A binder for this site on phosphoenolpyruvate--glycerone phosphotransferase, from Bacillota, faces a patchwork of charges. Glutamates and an aspartate share the surface with lysines and an arginine, while a tyrosine and small hydrophobic residues offer nonpolar footholds. The problem was to satisfy both kinds of chemistry with a 122-residue nanobody. All structures and binding effects here were computed rather than measured, and may be mistaken.

Target sequence: MIGLVIVSHSPKIAEGIVELCYEMVDEEIKIIPAGGTKDGRIGTDPIRIKEAIEKVYDEDGVGIIVDIGSSLMNAELAIELLEEKVRKKVIILDTPIVEGSISVAVQAYISNNMEDVLKAAEEARTTKKLQEQP

Starting nanobody: QVQLQESGGGLVQAGGSLRLSCAASGTISKAYQMGWYRQAPGKEREFVATITSGGITDYADSVKGRFTISRDNAKNTVYLQMNSLKPEDTAVYYCAVGRVSLYFTESEVDYWGQGTQVTVSS

Predicted starting complex, target first:
Amino acid sequence: MIGLVIVSHSPKIAEGIVELCYEMVDEEIKIIPAGGTKDGRIGTDPIRIKEAIEKVYDEDGVGIIVDIGSSLMNAELAIELLEEKVRKKVIILDTPIVEGSISVAVQAYISNNMEDVLKAAEEARTTKKLQEQP
Amino acid sequence: QVQLQESGGGLVQAGGSLRLSCAASGTISKAYQMGWYRQAPGKEREFVATITSGGITDYADSVKGRFTISRDNAKNTVYLQMNSLKPEDTAVYYCAVGRVSLYFTESEVDYWGQGTQVTVSS
Repeated sequence: MIGLVIVSHSPKIAEGIVELCYEMVDEEIKIIPAGGTKDGRIGTDPIRIKEAIEKVYDEDGVGIIVDIGSSLMNAELAIELLEEKVRKKVIILDTPIVEGSISVAVQAYISNNMEDVLKAAEEARTTKKLQEQP
Repeated sequence: QVQLQESGGGLVQAGGSLRLSCAASGTISKAYQMGWYRQAPGKEREFVATITSGGITDYADSVKGRFTISRDNAKNTVYLQMNSLKPEDTAVYYCAVGRVSLYFTESEVDYWGQGTQVTVSS
């Protein structure tokens, strides 16, 4: 089953998002947080992200969701550090970290199909919280 | 509120095996992991193994290949199969439950068991 890695500068934000995802899906989907530095401080660490990817790795693939700033760059670096067989199965999802993680987790659980997960990520990215009146 | 009850500790000769169990009462979130710490006399408590509801496992280097953690989500019970036991495995083993994280550090443990003694004689 597709696994998910949640990357935030705040380890507490990453952990909280994992908690929210598990309110919507059952436990067989692997979702793991990879926020903060090695010392538990605010920041991101490509080695921690790489280890998280390896822990959830499945031949069906791994999706990574990032927050802001350098977290994208560090996720890209983490992917470059992976063995080729793993790297081929990993993608960074361009989606808001809260809404997107929930939507992506539900889609990965329901269909276990990366193309569907990518579509869910994109839909979450464009969905407005406030409805516009015509 | 969660209460944890360990069982399965005891005395065993080096090279032997034991199986620890930890049953949790109450509701455990799917975003929680269950695991084991141990504390030898005169030492600080140390991580042994953990397992998430989704089956992600992690082990301390000192027990890899000898210990196997498993979980029955329907029973809220975690098991630690300890094979090829050594005198240095002698400790009180504590069941630990906390939120899912990259590493299961002591600060992330929300609930502790009372502990069960494991003694490995040479």

Numbering runs sequentially along each chain, without an antibody scheme. Each variant was built from the parent, meaning the best design up to that point, and compared with it.

## Ser53Arg

The Ser53Arg variant was predicted to bind less strongly than the parent. Ser53, in CDR2, rested against target Glu27. Arginine might seem a natural partner for that acid, but the variant could not be placed reliably on the target. Perhaps the long side chain lacked room.

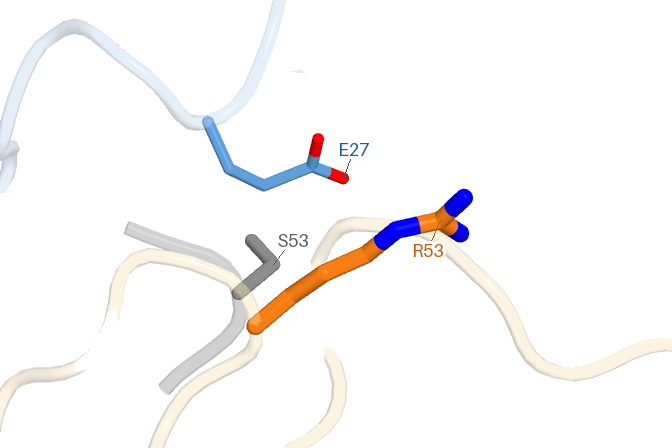
Ser53Arg beside target Glu27, with the old side chain gray, the new one orange and target residues blue. The close-ups each come from a single predicted structure, whose polar contacts are dashed; the text follows the consensus of the predictions, so the two can differ.

## Asp58Asn

Benchmarked against the parent, Asp58Asn ranked lower for predicted binding. Asp58, in CDR2, formed a salt bridge with target Lys55. Asparagine keeps nearly the same shape without the charge, and the binding geometry became uncertain, suggesting that the charge mattered.

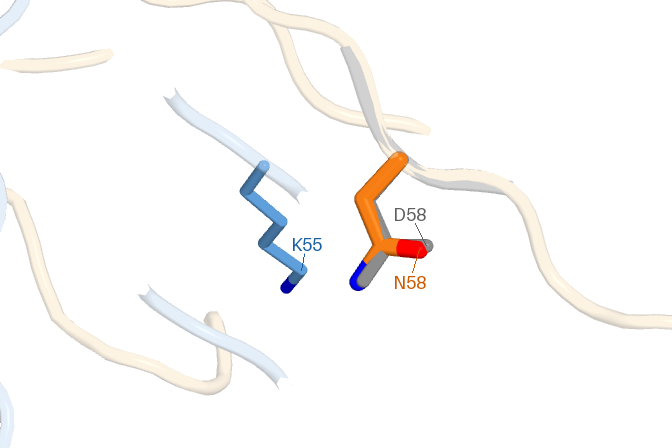
Asp58Asn near target Lys55, with the variant overlaid on the parent's pose.

## Ala31Tyr/Val100Leu

Introducing Ala31Tyr/Val100Leu weakened predicted binding. Ala31, in CDR1, sat against target Glu19 and Tyr22, while Val100, in CDR3, only grazed target Glu15, Ile31 and Pro33. No dependable arrangement emerged for the variant. Added bulk may have crowded the interface, but neither substitution was tested alone.

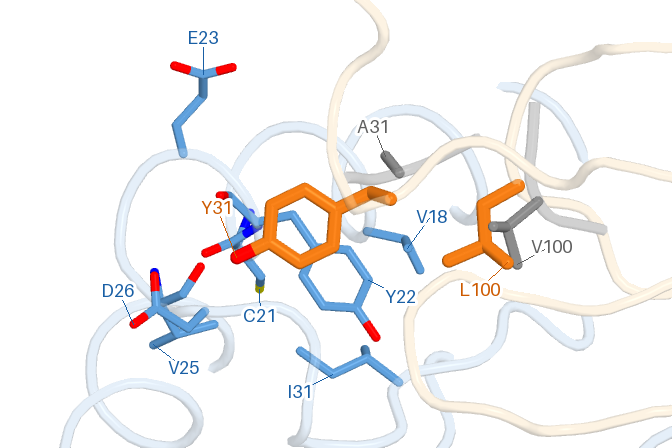
Ala31Tyr/Val100Leu overlaid on the parent's pose, near target residues including Val18, Tyr22 and Ile31.

## Gly54Ala

The Gly54Ala variant was predicted to bind more strongly and became the parent. Gly54, in CDR2, had made a backbone-to-backbone hydrogen bond with target Glu27, whereas alanine leaned against target Lys30. The binder's Lys30 and Ser53 also lost their packing against Glu27. The methyl group may have added useful nonpolar contact or steadied the loop, though the contacts alone do not explain the net gain.

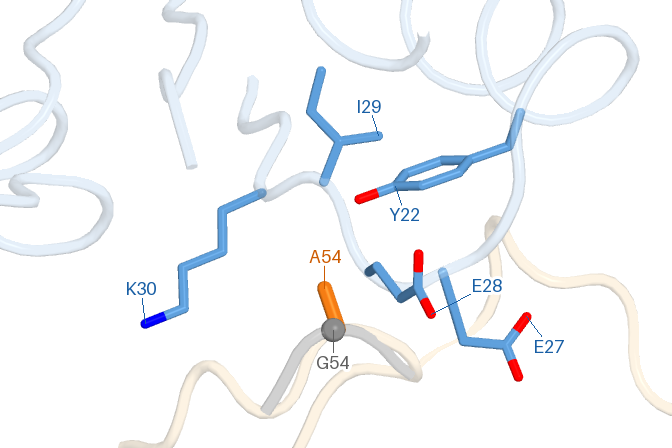
Gly54Ala beside target Tyr22 and the stretch from Glu27 to Lys30.

## Ser53Gly/Val100Thr

Against the new parent, Ser53Gly/Val100Thr ranked far lower for predicted binding. Ser53 now only brushed target Glu27, and Val100 remained at the fringe of target Glu15, Ile31 and Pro33. The variant had no trustworthy placement. Glycine could have loosened CDR2, or threonine's hydroxyl could have suited nonpolar neighbors poorly, but the effects cannot be separated.

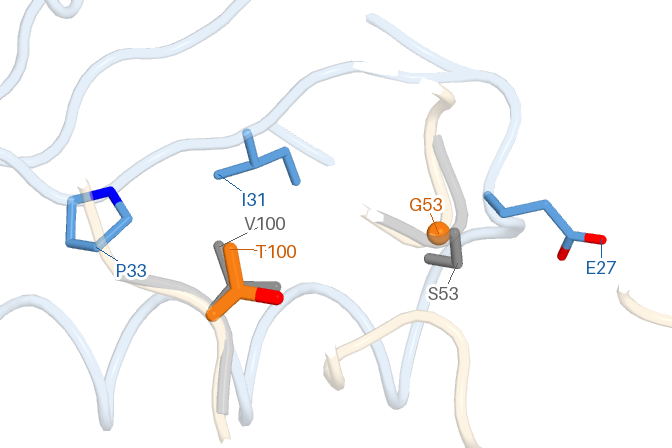
Ser53Gly/Val100Thr overlaid on the parent's pose, with target Glu27, Ile31 and Pro33.

## Leu102Phe

With Leu102Phe, predicted binding fell sharply. Leu102, in CDR3, nestled against Arg48, Ala52 and Lys55 of a target helix, and its backbone hydrogen-bonded to Lys55. The phenylalanine variant found no convincing fit, possibly because its rigid ring was too large for that space.

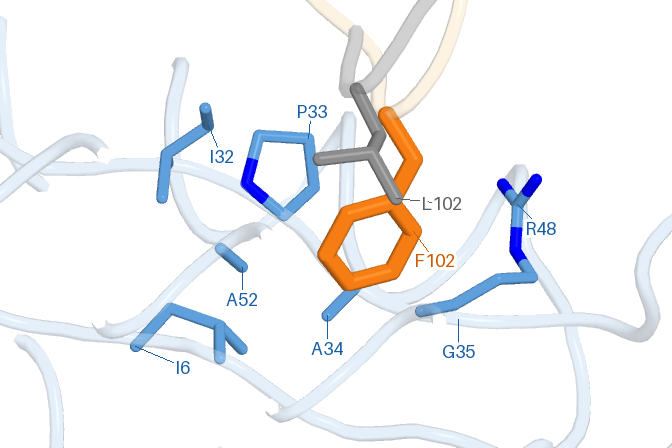
Leu102Phe overlaid on the parent's pose, among target residues including Ile32, Ala34, Arg48 and Ala52.

## Ser101Asn

The Ser101Asn variant was predicted to bind far less strongly than the parent. Ser101, in CDR3, made only glancing contact with target Glu15 and Pro33, yet replacing it left the nanobody's position unresolved. A small residue may have been needed for clearance or loop shape.

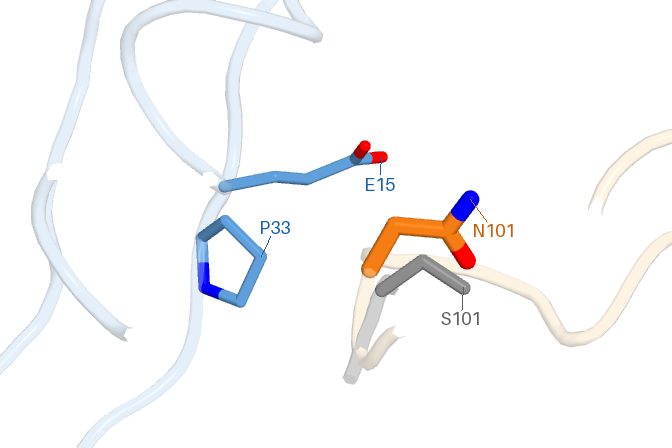
Ser101Asn overlaid on the parent's pose, near target Glu15 and Pro33.

## Leu102His

Leu102His ranked below the parent for predicted binding. Histidine kept leucine's contacts with target Arg48 and Ala52 and the backbone hydrogen bond to Lys55. It traded packing against Lys55 for Glu51 and added a hydrogen bond to the Arg48 backbone, while binder Tyr103 reached target Lys38. These gains do not explain the decline, although burying a rigid, polar ring may have carried a cost.

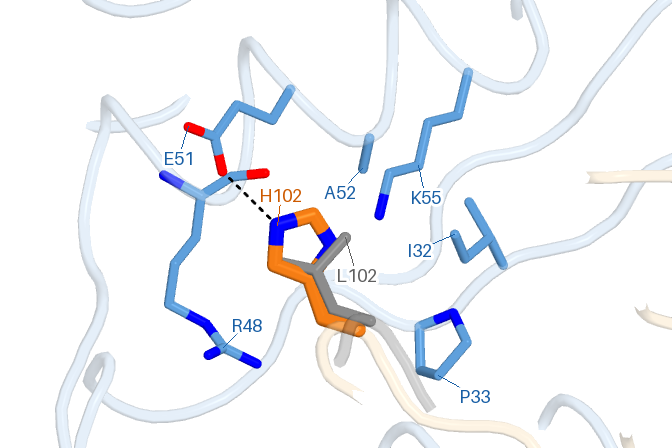
Leu102His among target residues including Arg48, Glu51, Ala52 and Lys55.

## Leu102Val

Introducing Leu102Val greatly weakened predicted binding, and the model could not settle on a bound arrangement. Valine is hydrophobic too, but it is shorter and branches next to the backbone. It may have lacked leucine's reach toward target Arg48, Ala52 and Lys55.

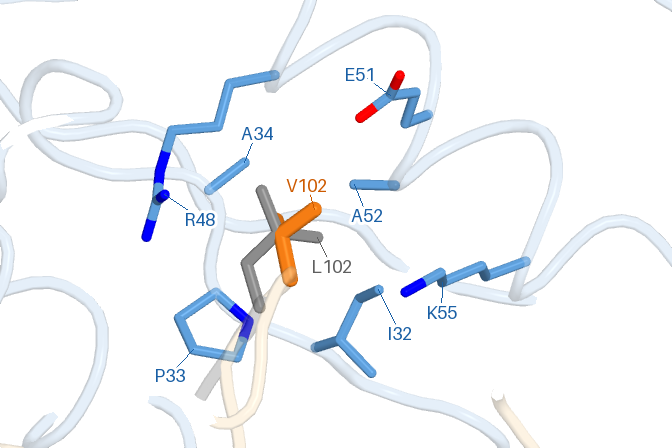
Leu102Val among target residues including Ala34, Arg48, Ala52 and Lys55.

## Asp58Ser

The Asp58Ser variant was expected to bind far less strongly than the parent. Serine is short and neutral, so it could not reproduce the salt bridge to target Lys55, and no reliable complex emerged. As with asparagine, polarity seemed a poor replacement for charge.

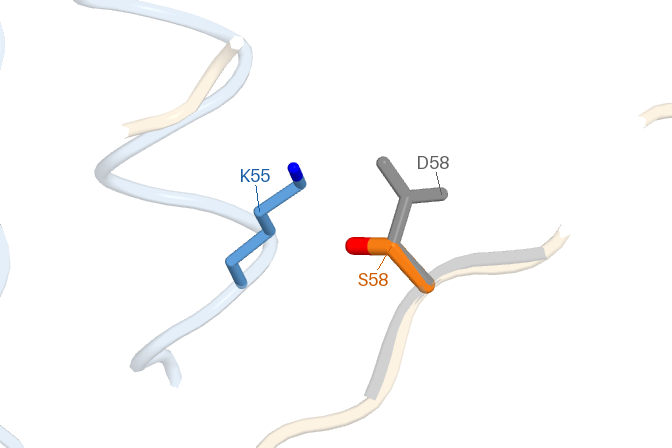
Asp58Ser near target Lys55, overlaid on the parent's pose.

## Ser101Ile

Compared with the parent, Ser101Ile ranked far lower for predicted binding. Isoleucine put a branched hydrocarbon where serine had skimmed target Glu15 and Pro33, and the placement became doubtful. Polar and nonpolar replacements had now both fared badly, pointing to size as a plausible shared cause.

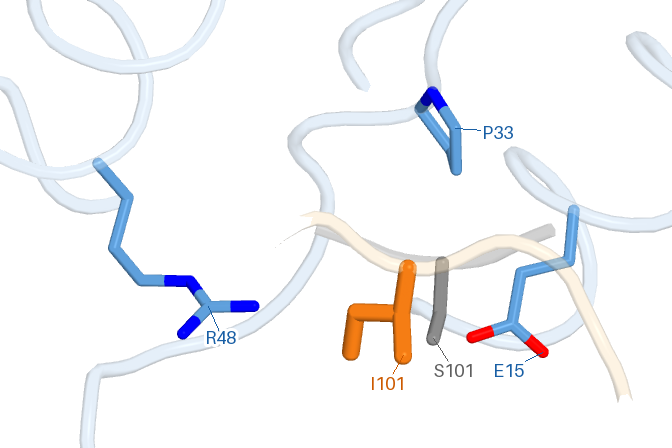
Ser101Ile overlaid on the parent's pose, with target Glu15, Pro33 and Arg48.

## Val100Ile/Leu102Gln

Introducing Val100Ile/Leu102Gln improved predicted binding, and both substitutions were carried forward. Ile100 pressed against target Tyr22, which valine had not reached. Gln102 gave up leucine's packing against target Ala52 and Lys55 but lay against Ala34 and Arg48, hydrogen-bonded to the Arg48 backbone, and kept its own backbone bond to Lys55. Elsewhere, binder Asp58 gained packing against Lys55, and framework Asn73 lost its hydrogen bond to target Glu27.

Histidine had also bonded to the Arg48 backbone, so that bond alone seems insufficient. Glutamine's flexibility may have allowed a better fit, or isoleucine may have supplied the gain; the pair shares the credit.

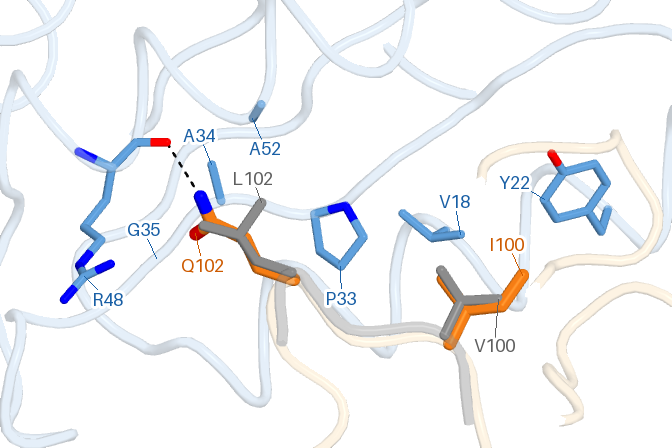
Val100Ile/Leu102Gln among target residues including Tyr22, Pro33, Ala34 and Arg48.

## Asp58Glu

The Asp58Glu variant was predicted to bind less strongly than the updated parent. Glutamate retained the salt bridge to target Lys55 but not aspartate's packing against it. Binder Ile56 also lost contact with target Ile32, while binder Lys30 regained target Glu27. The extra methylene may have displaced CDR2, suggesting that length mattered alongside charge.

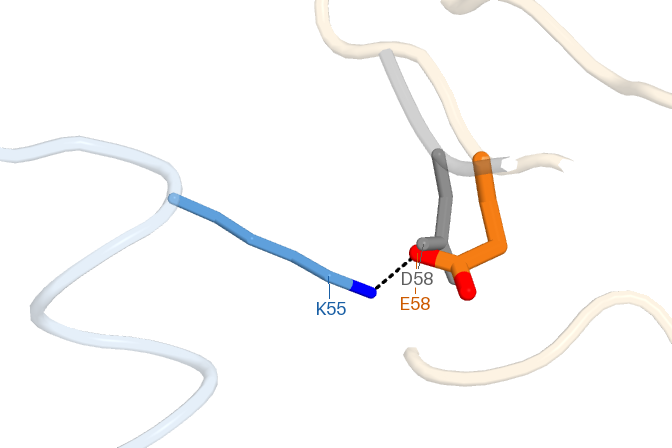
Asp58Glu beside target Lys55.

## Gly55Phe/Asp58Tyr

Benchmarked against the parent, Gly55Phe/Asp58Tyr ranked lower for predicted binding. Gly55, in CDR2, had just brushed target Lys30, and phenylalanine found no lasting partner. Tyr58 only grazed target Lys55, without a salt bridge, while binder Gln102 lost its Ala34 contact and its backbone bond to Lys55. New hydrogen bonds, from the binder's Thr57 backbone to Lys55 and from Asn73 to target Glu27, apparently did not compensate. Losing the charge is a plausible cause, though phenylalanine may have contributed.

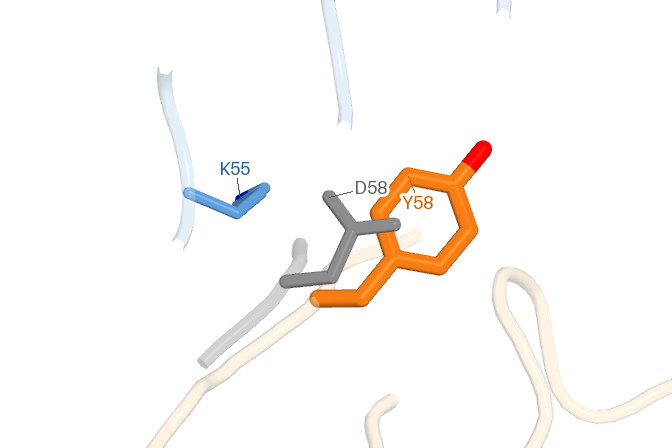
The Asp58Tyr substitution beside target Lys55.

## Ile56Lys

When Ile56Lys was introduced, predicted binding dropped steeply. Ile56, in CDR2, was tucked against target Lys30, Ile32, Lys55 and Val56, and the variant could not be positioned with confidence. Lysine probably disrupted that nonpolar contact while bringing a positive charge close to the target's lysines.

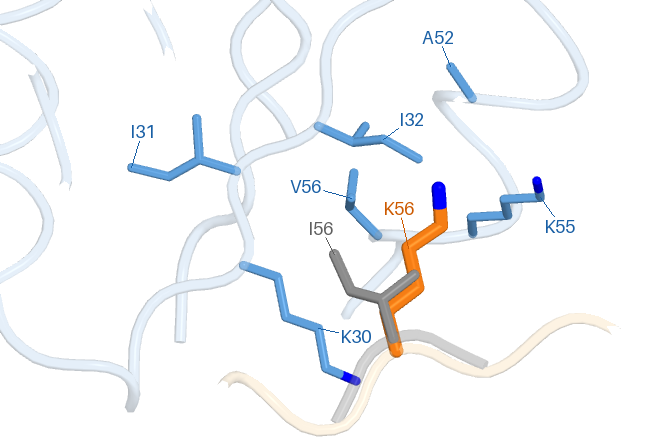
Ile56Lys overlaid on the parent's pose, among target residues including Lys30, Ile32, Lys55 and Val56.

## Glu108Leu

The Glu108Leu variant was predicted to bind less strongly than the parent. Glu108, in CDR3, lay close to target Glu15, a pairing of like charges. Leucine removed that repulsion but made only faint contact with Glu15. The contacts leave the decline unexplained, though a hydrophobic group is a poor partner for a carboxylate.

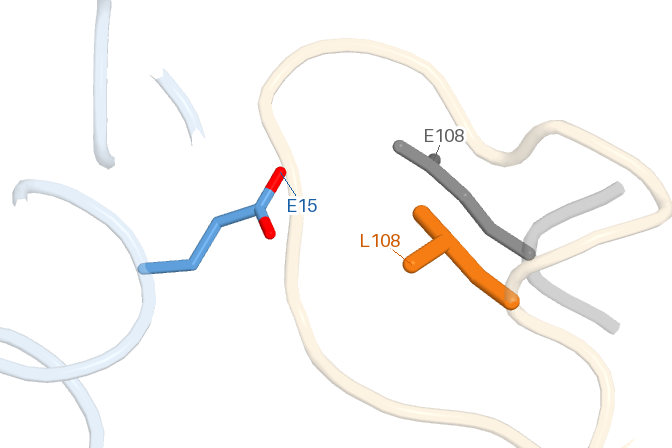
Glu108Leu near target Glu15.

## Glu108Lys

Against the same parent, Glu108Lys ranked higher for predicted binding and was kept. Lysine turned the repulsion with target Glu15 into a salt bridge. Elsewhere, binder Lys30 regained packing against target Glu27 but lost its salt bridge to Asp26. Given the leucine result, the benefit probably came from supplying an opposite charge, beyond simply removing the acid.

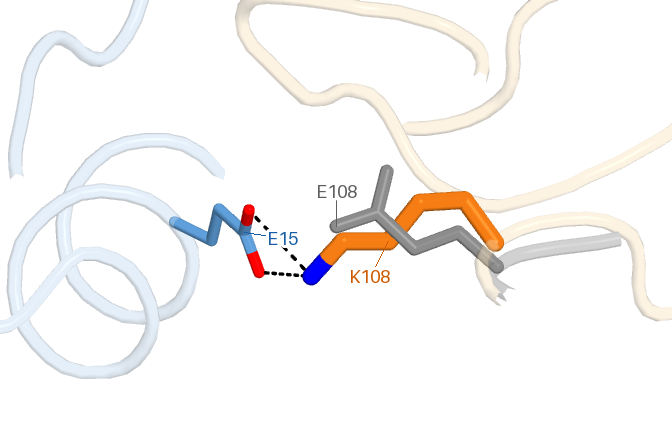
Glu108Lys beside target Glu15.

## What the predictions favor at this site

The best design carried Gly54Ala/Val100Ile/Leu102Gln/Glu108Lys. It ranked far above the starting nanobody for predicted binding, and its interface was modelled with confidence.

Final nanobody: QVQLQESGGGLVQAGGSLRLSCAASGTISKAYQMGWYRQAPGKEREFVATITSAGITDYADSVKGRFTISRDNAKNTVYLQMNSLKPEDTAVYYCAVGRISQYFTESKVDYWGQGTQVTVSS

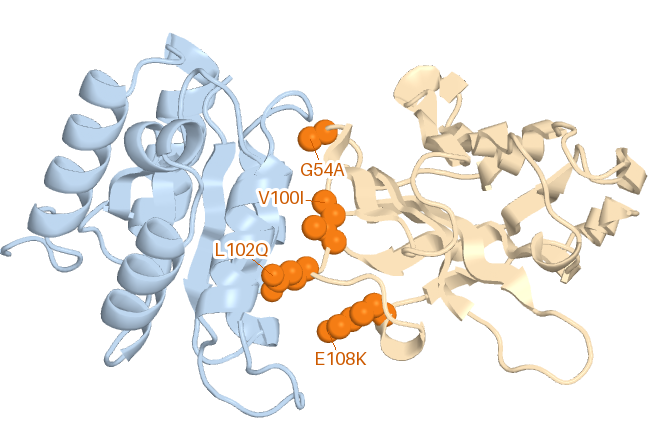
The final complex, with the target pale blue, the binder pale orange and side chains that differ from the start as orange spheres.

The predictions favor charges matched in sign and reach: aspartate at binder position 58 for target Lys55, and lysine at 108 for target Glu15. Nonpolar contact came from Ala54 against target Lys30, Ile56 against target Ile32 and Val56, and Ile100 against target Tyr22 and Pro33. Alongside Ile100, they favor a flexible glutamine at 102 that can hydrogen-bond to the target's Arg48 backbone.

Retained binder residues completed the interface. Lys30 hydrogen-bonded to the backbone of target Tyr22 and Val25, Ala31 sat against Glu19 and Tyr22, and Tyr103 hydrogen-bonded to Arg48 and Glu51.

The predictions also favor keeping the small serines at 53 and 101, however light their contacts appear. They argue against a positive charge at 56, a neutral or longer residue at 58, a ring or a short branched side chain at 102, and leucine at 108.